The starting design is a 124-residue nanobody set against a bacterial pyrrolidone-carboxylate peptidase, with its CDR3 loop doing much of the touching. All the structures and outcomes here come from computation, and none has been measured.

Target: MKILVSGFDPFGGEKINPAIESVKLLPDSIKGNEIIKIEIPTVIGKSVDKLKEKIKEVKPDVVISVGQAGGREDITVERVAINVDDCRIKDNEGNQPIDEKIAEDGPDAYLLTLPIKAMVENIKSANIPASVSNTAGTFICNHVAYGMAHVRATEYPNMRTGFIHIPFLPEQVLNKPHTASMNLDTIAKALEKAIEAVIDNDEDIKVTGGKTH

Starting nanobody: EVQLVESGGGLVRAGGSLRLSCAASLRGYEDNPVRVGWFRQDPGKEREFVAAISLRYGSTSYPDSVKGRFTISKDNARNAVYLQMNNLKPEDTAVYYCAVTIFFSGIPDPDEYWGQGTQVTVSS

Structure prediction before any mutation:
Amino acid sequence: MKILVSGFDPFGGEKINPAIESVKLLPDSIKGNEIIKIEIPTVIGKSVDKLKEKIKEVKPDVVISVGQAGGREDITVERVAINVDDCRIKDNEGNQPIDEKIAEDGPDAYLLTLPIKAMVENIKSANIPASVSNTAGTFICNHVAYGMAHVRATEYPNMRTGFIHIPFLPEQVLNKPHTASMNLDTIAKALEKAIEAVIDNDEDIKVTGGKTH
Amino acid sequence: EVQLVESGGGLVRAGGSLRLSCAASLRGYEDNPVRVGWFRQDPGKEREFVAAISLRYGSTSYPDSVKGRFTISKDNARNAVYLQMNNLKPEDTAVYYCAVTIFFSGIPDPDEYWGQGTQVTVSS
Repeated sequence: MKILVSGFDPFGGEKINPAIESVKLLPDSIKGNEIIKIEIPTVIGKSVDKLKEKIKEVKPDVVISVGQAGGREDITVERVAINVDDCRIKDNEGNQPIDEKIAEDGPDAYLLTLPIKAMVENIKSANIPASVSNTAGTFICNHVAYGMAHVRATEYPNMRTGFIHIPFLPEQVLNKPHTASMNLDTIAKALEKAIEAVIDNDEDIKVTGGKTH
Repeated sequence: EVQLVESGGGLVRAGGSLRLSCAASLRGYEDNPVRVGWFRQDPGKEREFVAAISLRYGSTSYPDSVKGRFTISKDNARNAVYLQMNNLKPEDTAVYYCAVTIFFSGIPDPDEYWGQGTQVTVSS
């Protein structure tokens, strides 16, 4: 399999984004499957456009997008993306759509097509806290999750897509009193475990509550 | 739509107890991670962290100066967070502030909201 993994560039005046930094730590191959890494802009529209160009070039079997959700204490694997941009703040190019559809021709929501329960269980098997999340928000992370699900549904029906949210790094919370964080090494290991679960649970997400290996 | 109301401050003798309350209205943020904390400040000093609780996870944290004496808890039915302060010492005398921190996906900078403060005075 070819697995395309994306992370966002730094937002605002930040020097780093843990999303892309954790993706950079992934090996180039997992269980004999190629891992292709891409940094995407934290920009409504352009984020999805850059991924579309890469998908056309690479023809991946799986697309996994990674974003940060500070304040969450565990790794969260997203179940759903919704067809709305409702941006509380401006992105890196000043865009701030409010109650606008991401895709005019798309449904109100997509269930994401990764084996999310198997991913969570495999992360937890490495003693890393993880759970399924039912909201990716209404900003850039949901925008990309929905956009990729729509590209899958309309252009690449055999491709599977999903989204993983990661916590703050310790260095991001030095001035945020008593805010949860997770080391970058631990986050990267969690991503690797999630990818192993995607590899081991081929396309059939129909099995629930059973053995996931 | 964040509203904070603090109560429960007052005068108490050393060794005594007080219970502070922070009632927080978080309409529109039901799906966000929210951390509620207590901070205290003496005149001319920097604000000091006292306790925090995550509303989503229930996890708590305390500095060594209050650990074992202070307990933060939440009451979901009343939309309130409490700070139980036991074995109070004169050095605990301060204005105590409730603070709410709301986190957002894809955004490293959270929103912070502060209460007006409630005076706690511990006499010898």

Residues are numbered sequentially along each chain, not by an antibody scheme. In CDR3, F103 rests on the target's G70, G71, F168 and T179, while S105 and G106 hydrogen-bond near its strands. In CDR2, Y57 lies along the target's R72 to D74 loop, and CDR1's R35 reaches the target's H178. Each variant is compared with the parent, the best design so far.

The Y57->G + P110->R + D111->Y variant seemingly has far lower predicted affinity than the parent. It has no reliable pose, so only the old contacts offer clues. Y57 packs against the target's R72 and E73 and hydrogen-bonds to E73 and D74, P110 leans on the target's K176, and D111 forms a salt bridge with its R88. Removing a ring and an acid while placing a positive charge near a lysine could all hurt.

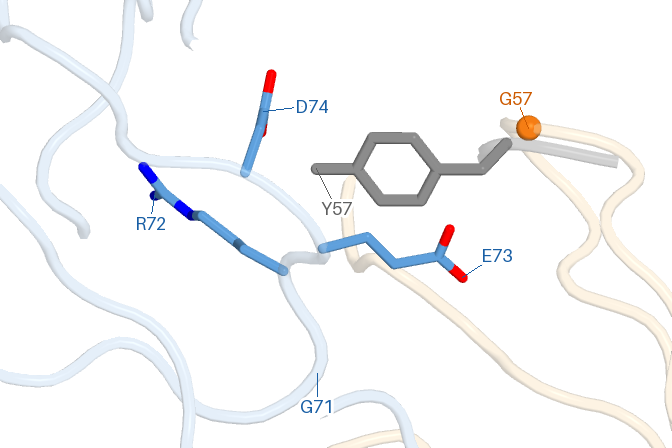
Y57->G on the parent's pose near the target's G71 to D74, with the old side chain gray, the new one orange and target residues blue. Dashes in these pictures mark polar contacts in a single prediction; the text counts only contacts that most of the models share.

Benchmarked against the parent, D111->E ranks higher for predicted binding. This CDR3 swap keeps the salt bridge to the target's R88. Glutamate carries the same charge on a side chain one carbon longer, which may let it meet the arginine more comfortably. This becomes the parent.

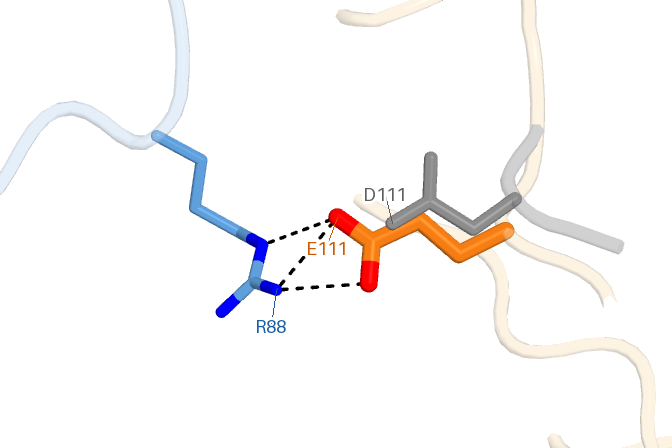
D111->E beside the target's R88.

Here's the deal with R35->G + F104->D: it is predicted to bind far worse. The model cannot place it with confidence. Glycine gives up R35's packing and hydrogen bond at the target's H178, and aspartate replaces the CDR3 ring lying against the target's R88. An acid near an arginine sounds attractive, but it may be a poor substitute for that broad surface. The two effects can't be separated.

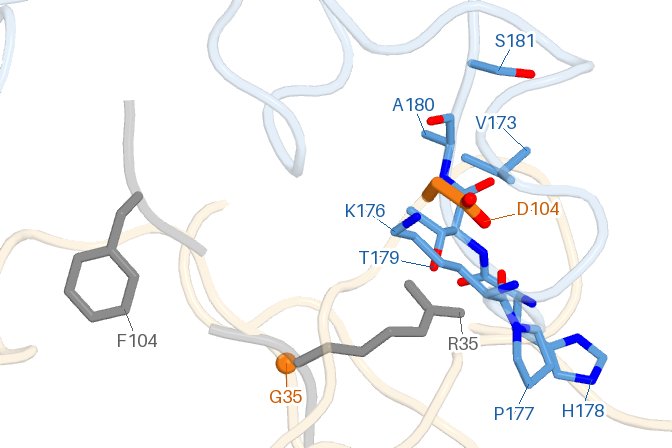
R35->G + F104->D on the parent's pose, with the target's K176 to S181.

In silico, affinity declines sharply with R35->K + R56->K + Y57->V. Again, no dependable pose emerges. The lysines preserve charge, at the binder's contact with H178 and at CDR2's position 56, which sits near the target's equally positive R72 and K211. Valine is the bigger chemical change, lacking the ring and hydroxyl that Y57 brings to the E73 loop, and is a plausible suspect.

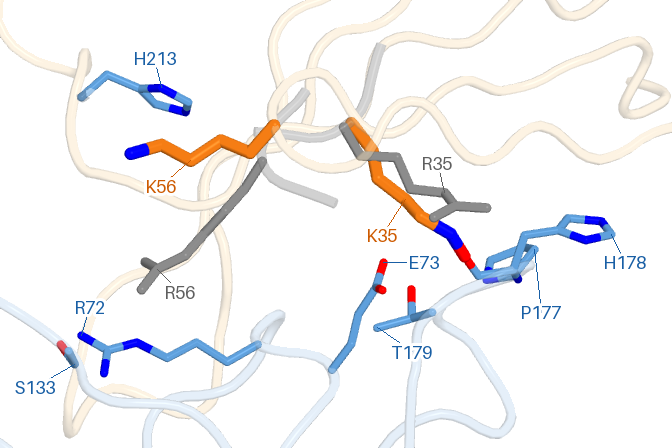
R35->K + R56->K near the target's R72, E73 and H178.

P33->V + S105->P appears to raise predicted affinity. In CDR1, valine keeps the contact with the target's G71 and adds R72. In CDR3, serine's hydrogen bonds to the target's A136 backbone and H165 give way to proline packing against A69, A136, G137 and H165. A compact, rigid ring may suit this spot lined with small residues, though valine could share the credit. The binder's P110 slips off K176, and both swaps carry forward.

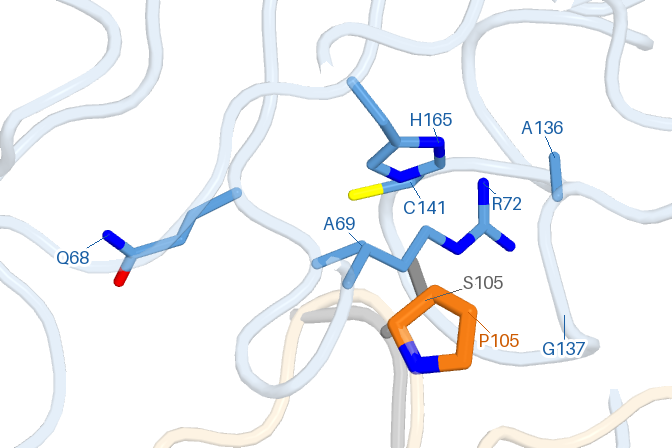
S105->P among the target's A69, A136, G137 and H165.

Set against this parent, R56->Y + F104->W + I107->T ranks lower for predicted binding. Tyrosine trades a like-charge pairing for a hydrogen bond to the target's K211, and tryptophan still lies on R88. But in CDR3, where isoleucine touches the target's I89 and F139, threonine reaches only I89. That thinner hydrophobic contact may contribute, as may the loss of hydrogen bonds from the binder's R35 to H178 and from Y57 to D74.

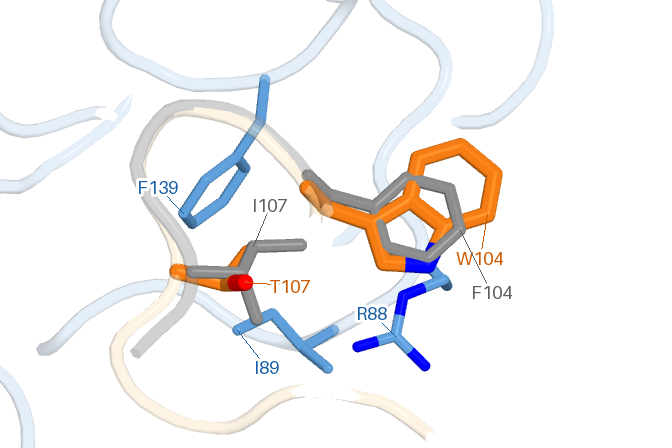
I107->T + F104->W beside the target's R88, I89 and F139.

As for G28->A + R35->T + T60->Y, it is expected to bind better. CDR1's position 28 has no lasting target contact either way, and T35 and CDR2's Y60 only graze the target's H178. The gains appear nearby: the binder's F39 meets P177, S59 hydrogen-bonds to H178, and P110 returns to K176. Meanwhile, D31 leaves the target's T135 and Y57 lets go of D74. Dropping the long arginine may let this face settle differently, although glycine at 35 was part of a much weaker prediction. All three swaps join the parent.

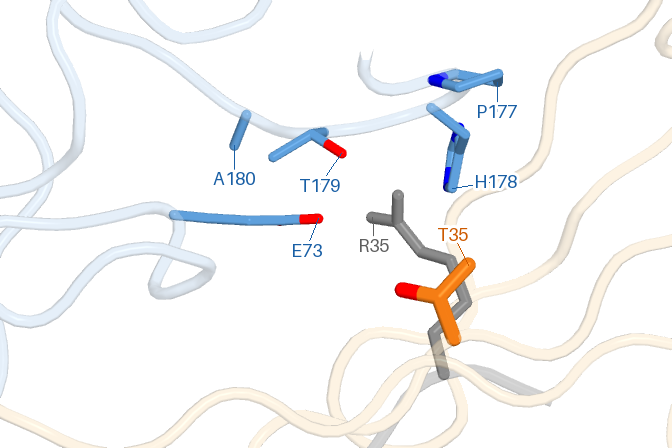
R35->T near the target's P177, H178 and T179.

Computed affinity falls steeply with Y57->F. Only a hydroxyl is removed, yet the hydrogen bond to the target's E73 backbone goes, along with the packing on R72. The framework's F39 and F49 also lose the target's P177. The hydroxyl probably anchors the ring and helps position the wider interface, which fits the earlier glycine and valine results.

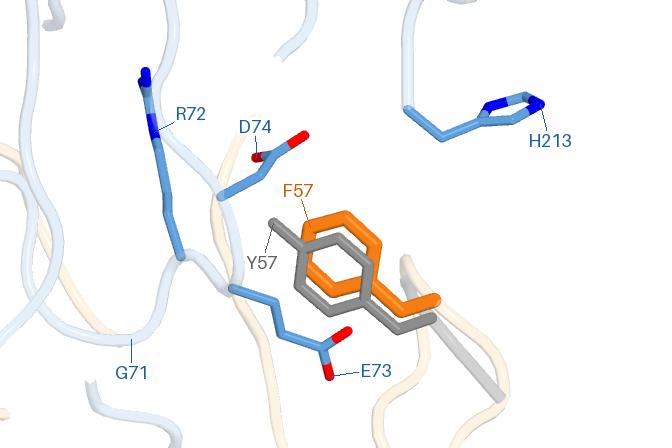
Y57->F alongside the target's G71 to D74.

The F103->T + P110->Q variant looks much weaker than the parent in predicted affinity. Its pose is too uncertain to read. Glycines leave backbone exposed for a flat ring to lie on, and threonine probably cannot span the target's G70, G71, F168 and T179 as F103 does. Replacing the proline that touches the target's K176 may add to the cost.

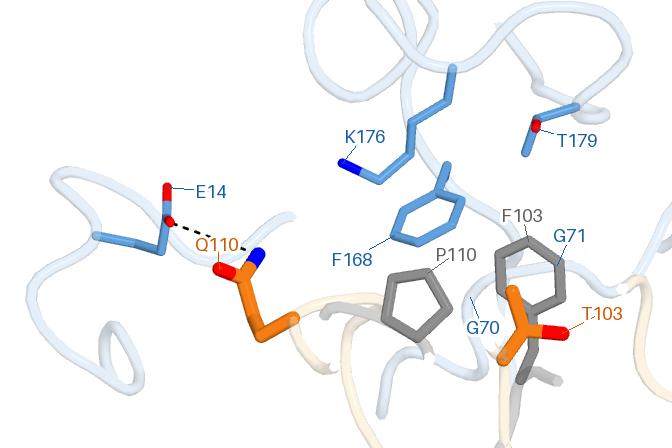
F103->T + P110->Q with the target's G70, G71, F168, K176 and T179.

Next to the parent, F104->L + P105->F ranks far lower for predicted binding. Leucine still touches the target's R88, and phenylalanine keeps proline's partners A69, A136 and G137 while adding R72. The binder's P108 moves from the target's F11 to E14, and D31 regains T135. These contacts don't explain so large a drop, though a bulky ring replacing proline could distort CDR3.

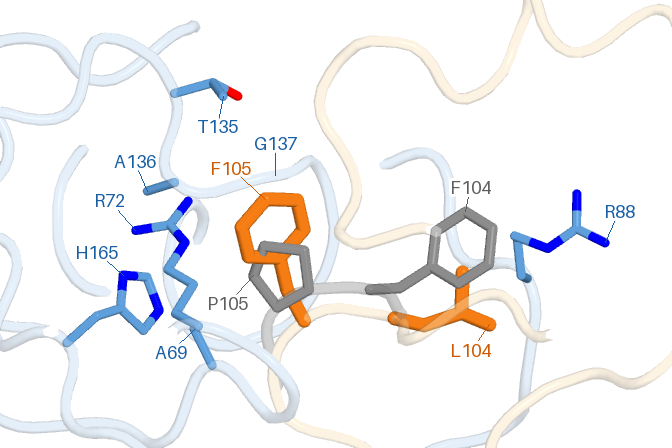
P105->F + F104->L near the target's A69, R72, R88, A136 and G137.

The story with S54->D is that it should bind far worse, according to the model. This CDR2 serine only brushes the target's H178, and aspartate makes no stable contact. Yet the whole pose shifts, the binder's S59 loses its hydrogen bond to E73, and R56 moves away from R72. A charge here may disturb how CDR2 sits.

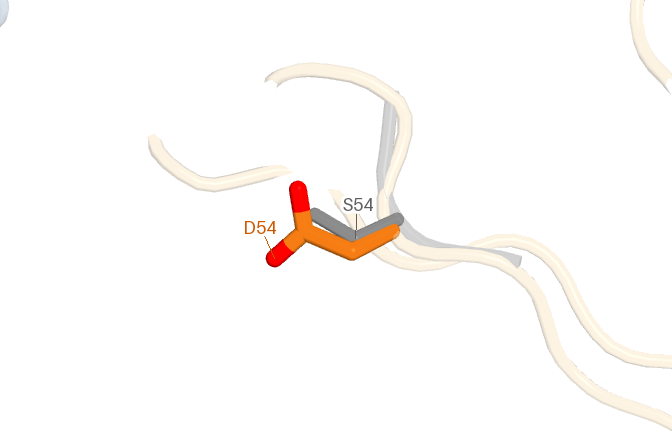
S54->D with the parent laid onto the variant's pose and no target residue near enough to draw.

Modelled affinity declines with Y60->T + G106->D. Position 60 skims the target's H178 either way. In CDR3, aspartate keeps glycine's backbone hydrogen bond to the target's Q68, packs against F139, I140 and C141, and bonds to the backbone of the last two. However, the binder's P105 loses A69, I107 loses F139 and P110 loses K176, despite small gains elsewhere. Tucking in a charged side chain may displace its neighbors.

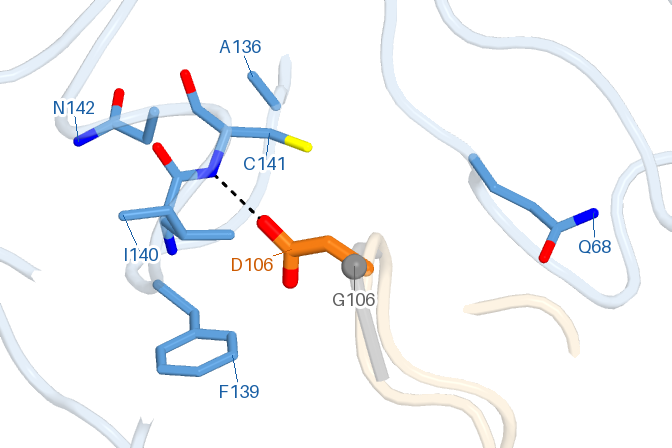
G106->D beside the target's Q68, F139, I140 and C141.

Y60->T + P105->G apparently has far lower predicted affinity. Position 60 loses its faint touch on the target's H178. Where proline sits against the target's A69, A136 and G137, glycine only grazes Q68 and A69. Lost packing and a floppier CDR3 are likely causes, but the swap at 60 may also matter.

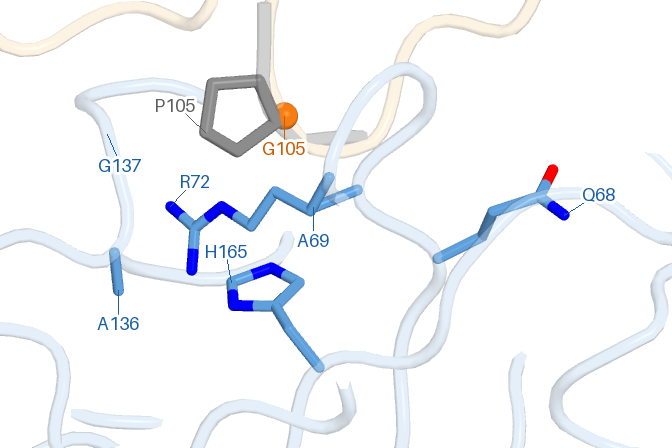
P105->G near the target's Q68, A69, A136 and G137.

Measured against the parent by the model, E30->D + V34->I ranks about equally for predicted binding. Both are conservative CDR1 swaps with no persistent target contact before or after. The parent stays.

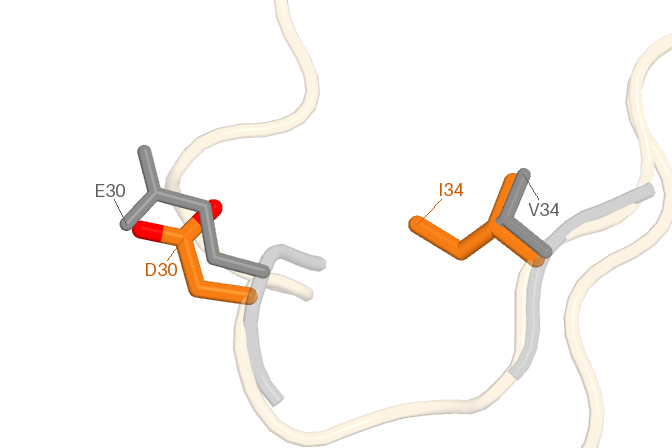
E30->D + V34->I, with no target residue near enough to draw.

With T35->N + F103->A, the upshot is far worse predicted binding. No trustworthy pose is found. T35 makes only slight contact with the target's H178, whereas alanine strips away the ring covering G70, G71, F168 and T179. The ring is the likelier cause, though neither swap is tested alone.

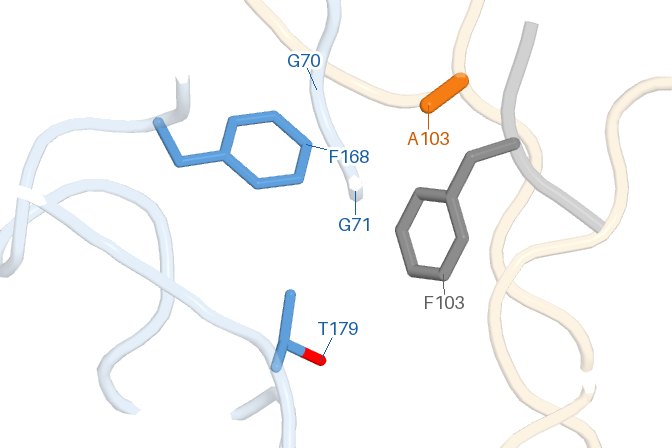
F103->A facing the target's G70, G71, F168 and T179.

The best design overall carries G28->A + P33->V + R35->T + T60->Y + S105->P + D111->E. Its predicted binding is far better than the start's, and its interface is modelled with confidence.

Final nanobody: EVQLVESGGGLVRAGGSLRLSCAASLRAYEDNVVTVGWFRQDPGKEREFVAAISLRYGSYSYPDSVKGRFTISKDNARNAVYLQMNNLKPEDTAVYYCAVTIFFPGIPDPEEYWGQGTQVTVSS

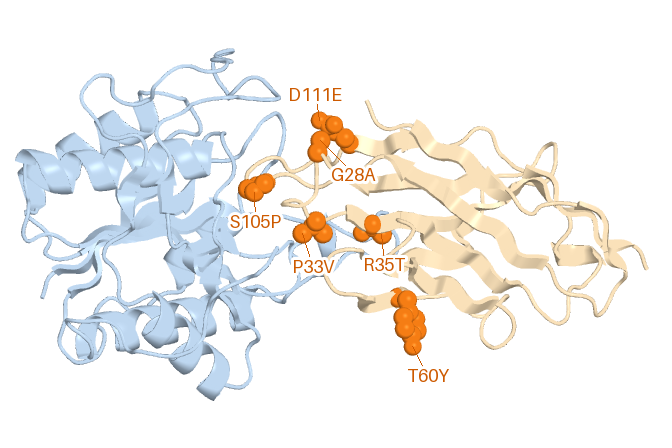
The final complex, with the target pale blue, the binder pale orange and side chains that differ from the start as orange spheres.

For this target, the predictions favor a tyrosine at binder position 57, bonded to the target's E73 backbone, and glutamate at 111, paired with its R88. Single swaps support both. Combined swaps suggest the rest of CDR3: an aromatic ring at 103 over the target's G70 and G71, phenylalanine at 104 against R88, compact proline at 105, glycine at 106 beside Q68, and a hydrophobic side chain at 107 for I89 and F139. Around the target's P177 and H178, the favored arrangement uses the binder's F39 and F49 for packing and S59 and S61 for hydrogen bonds, with threonine at 35.

The predictions argue against removing the hydroxyl at binder position 57 or putting aspartate at 54. Less directly, they also discourage shrinking 103, placing glycine or a bulky ring at 105, and adding a charge at 106, even when that brings new contacts.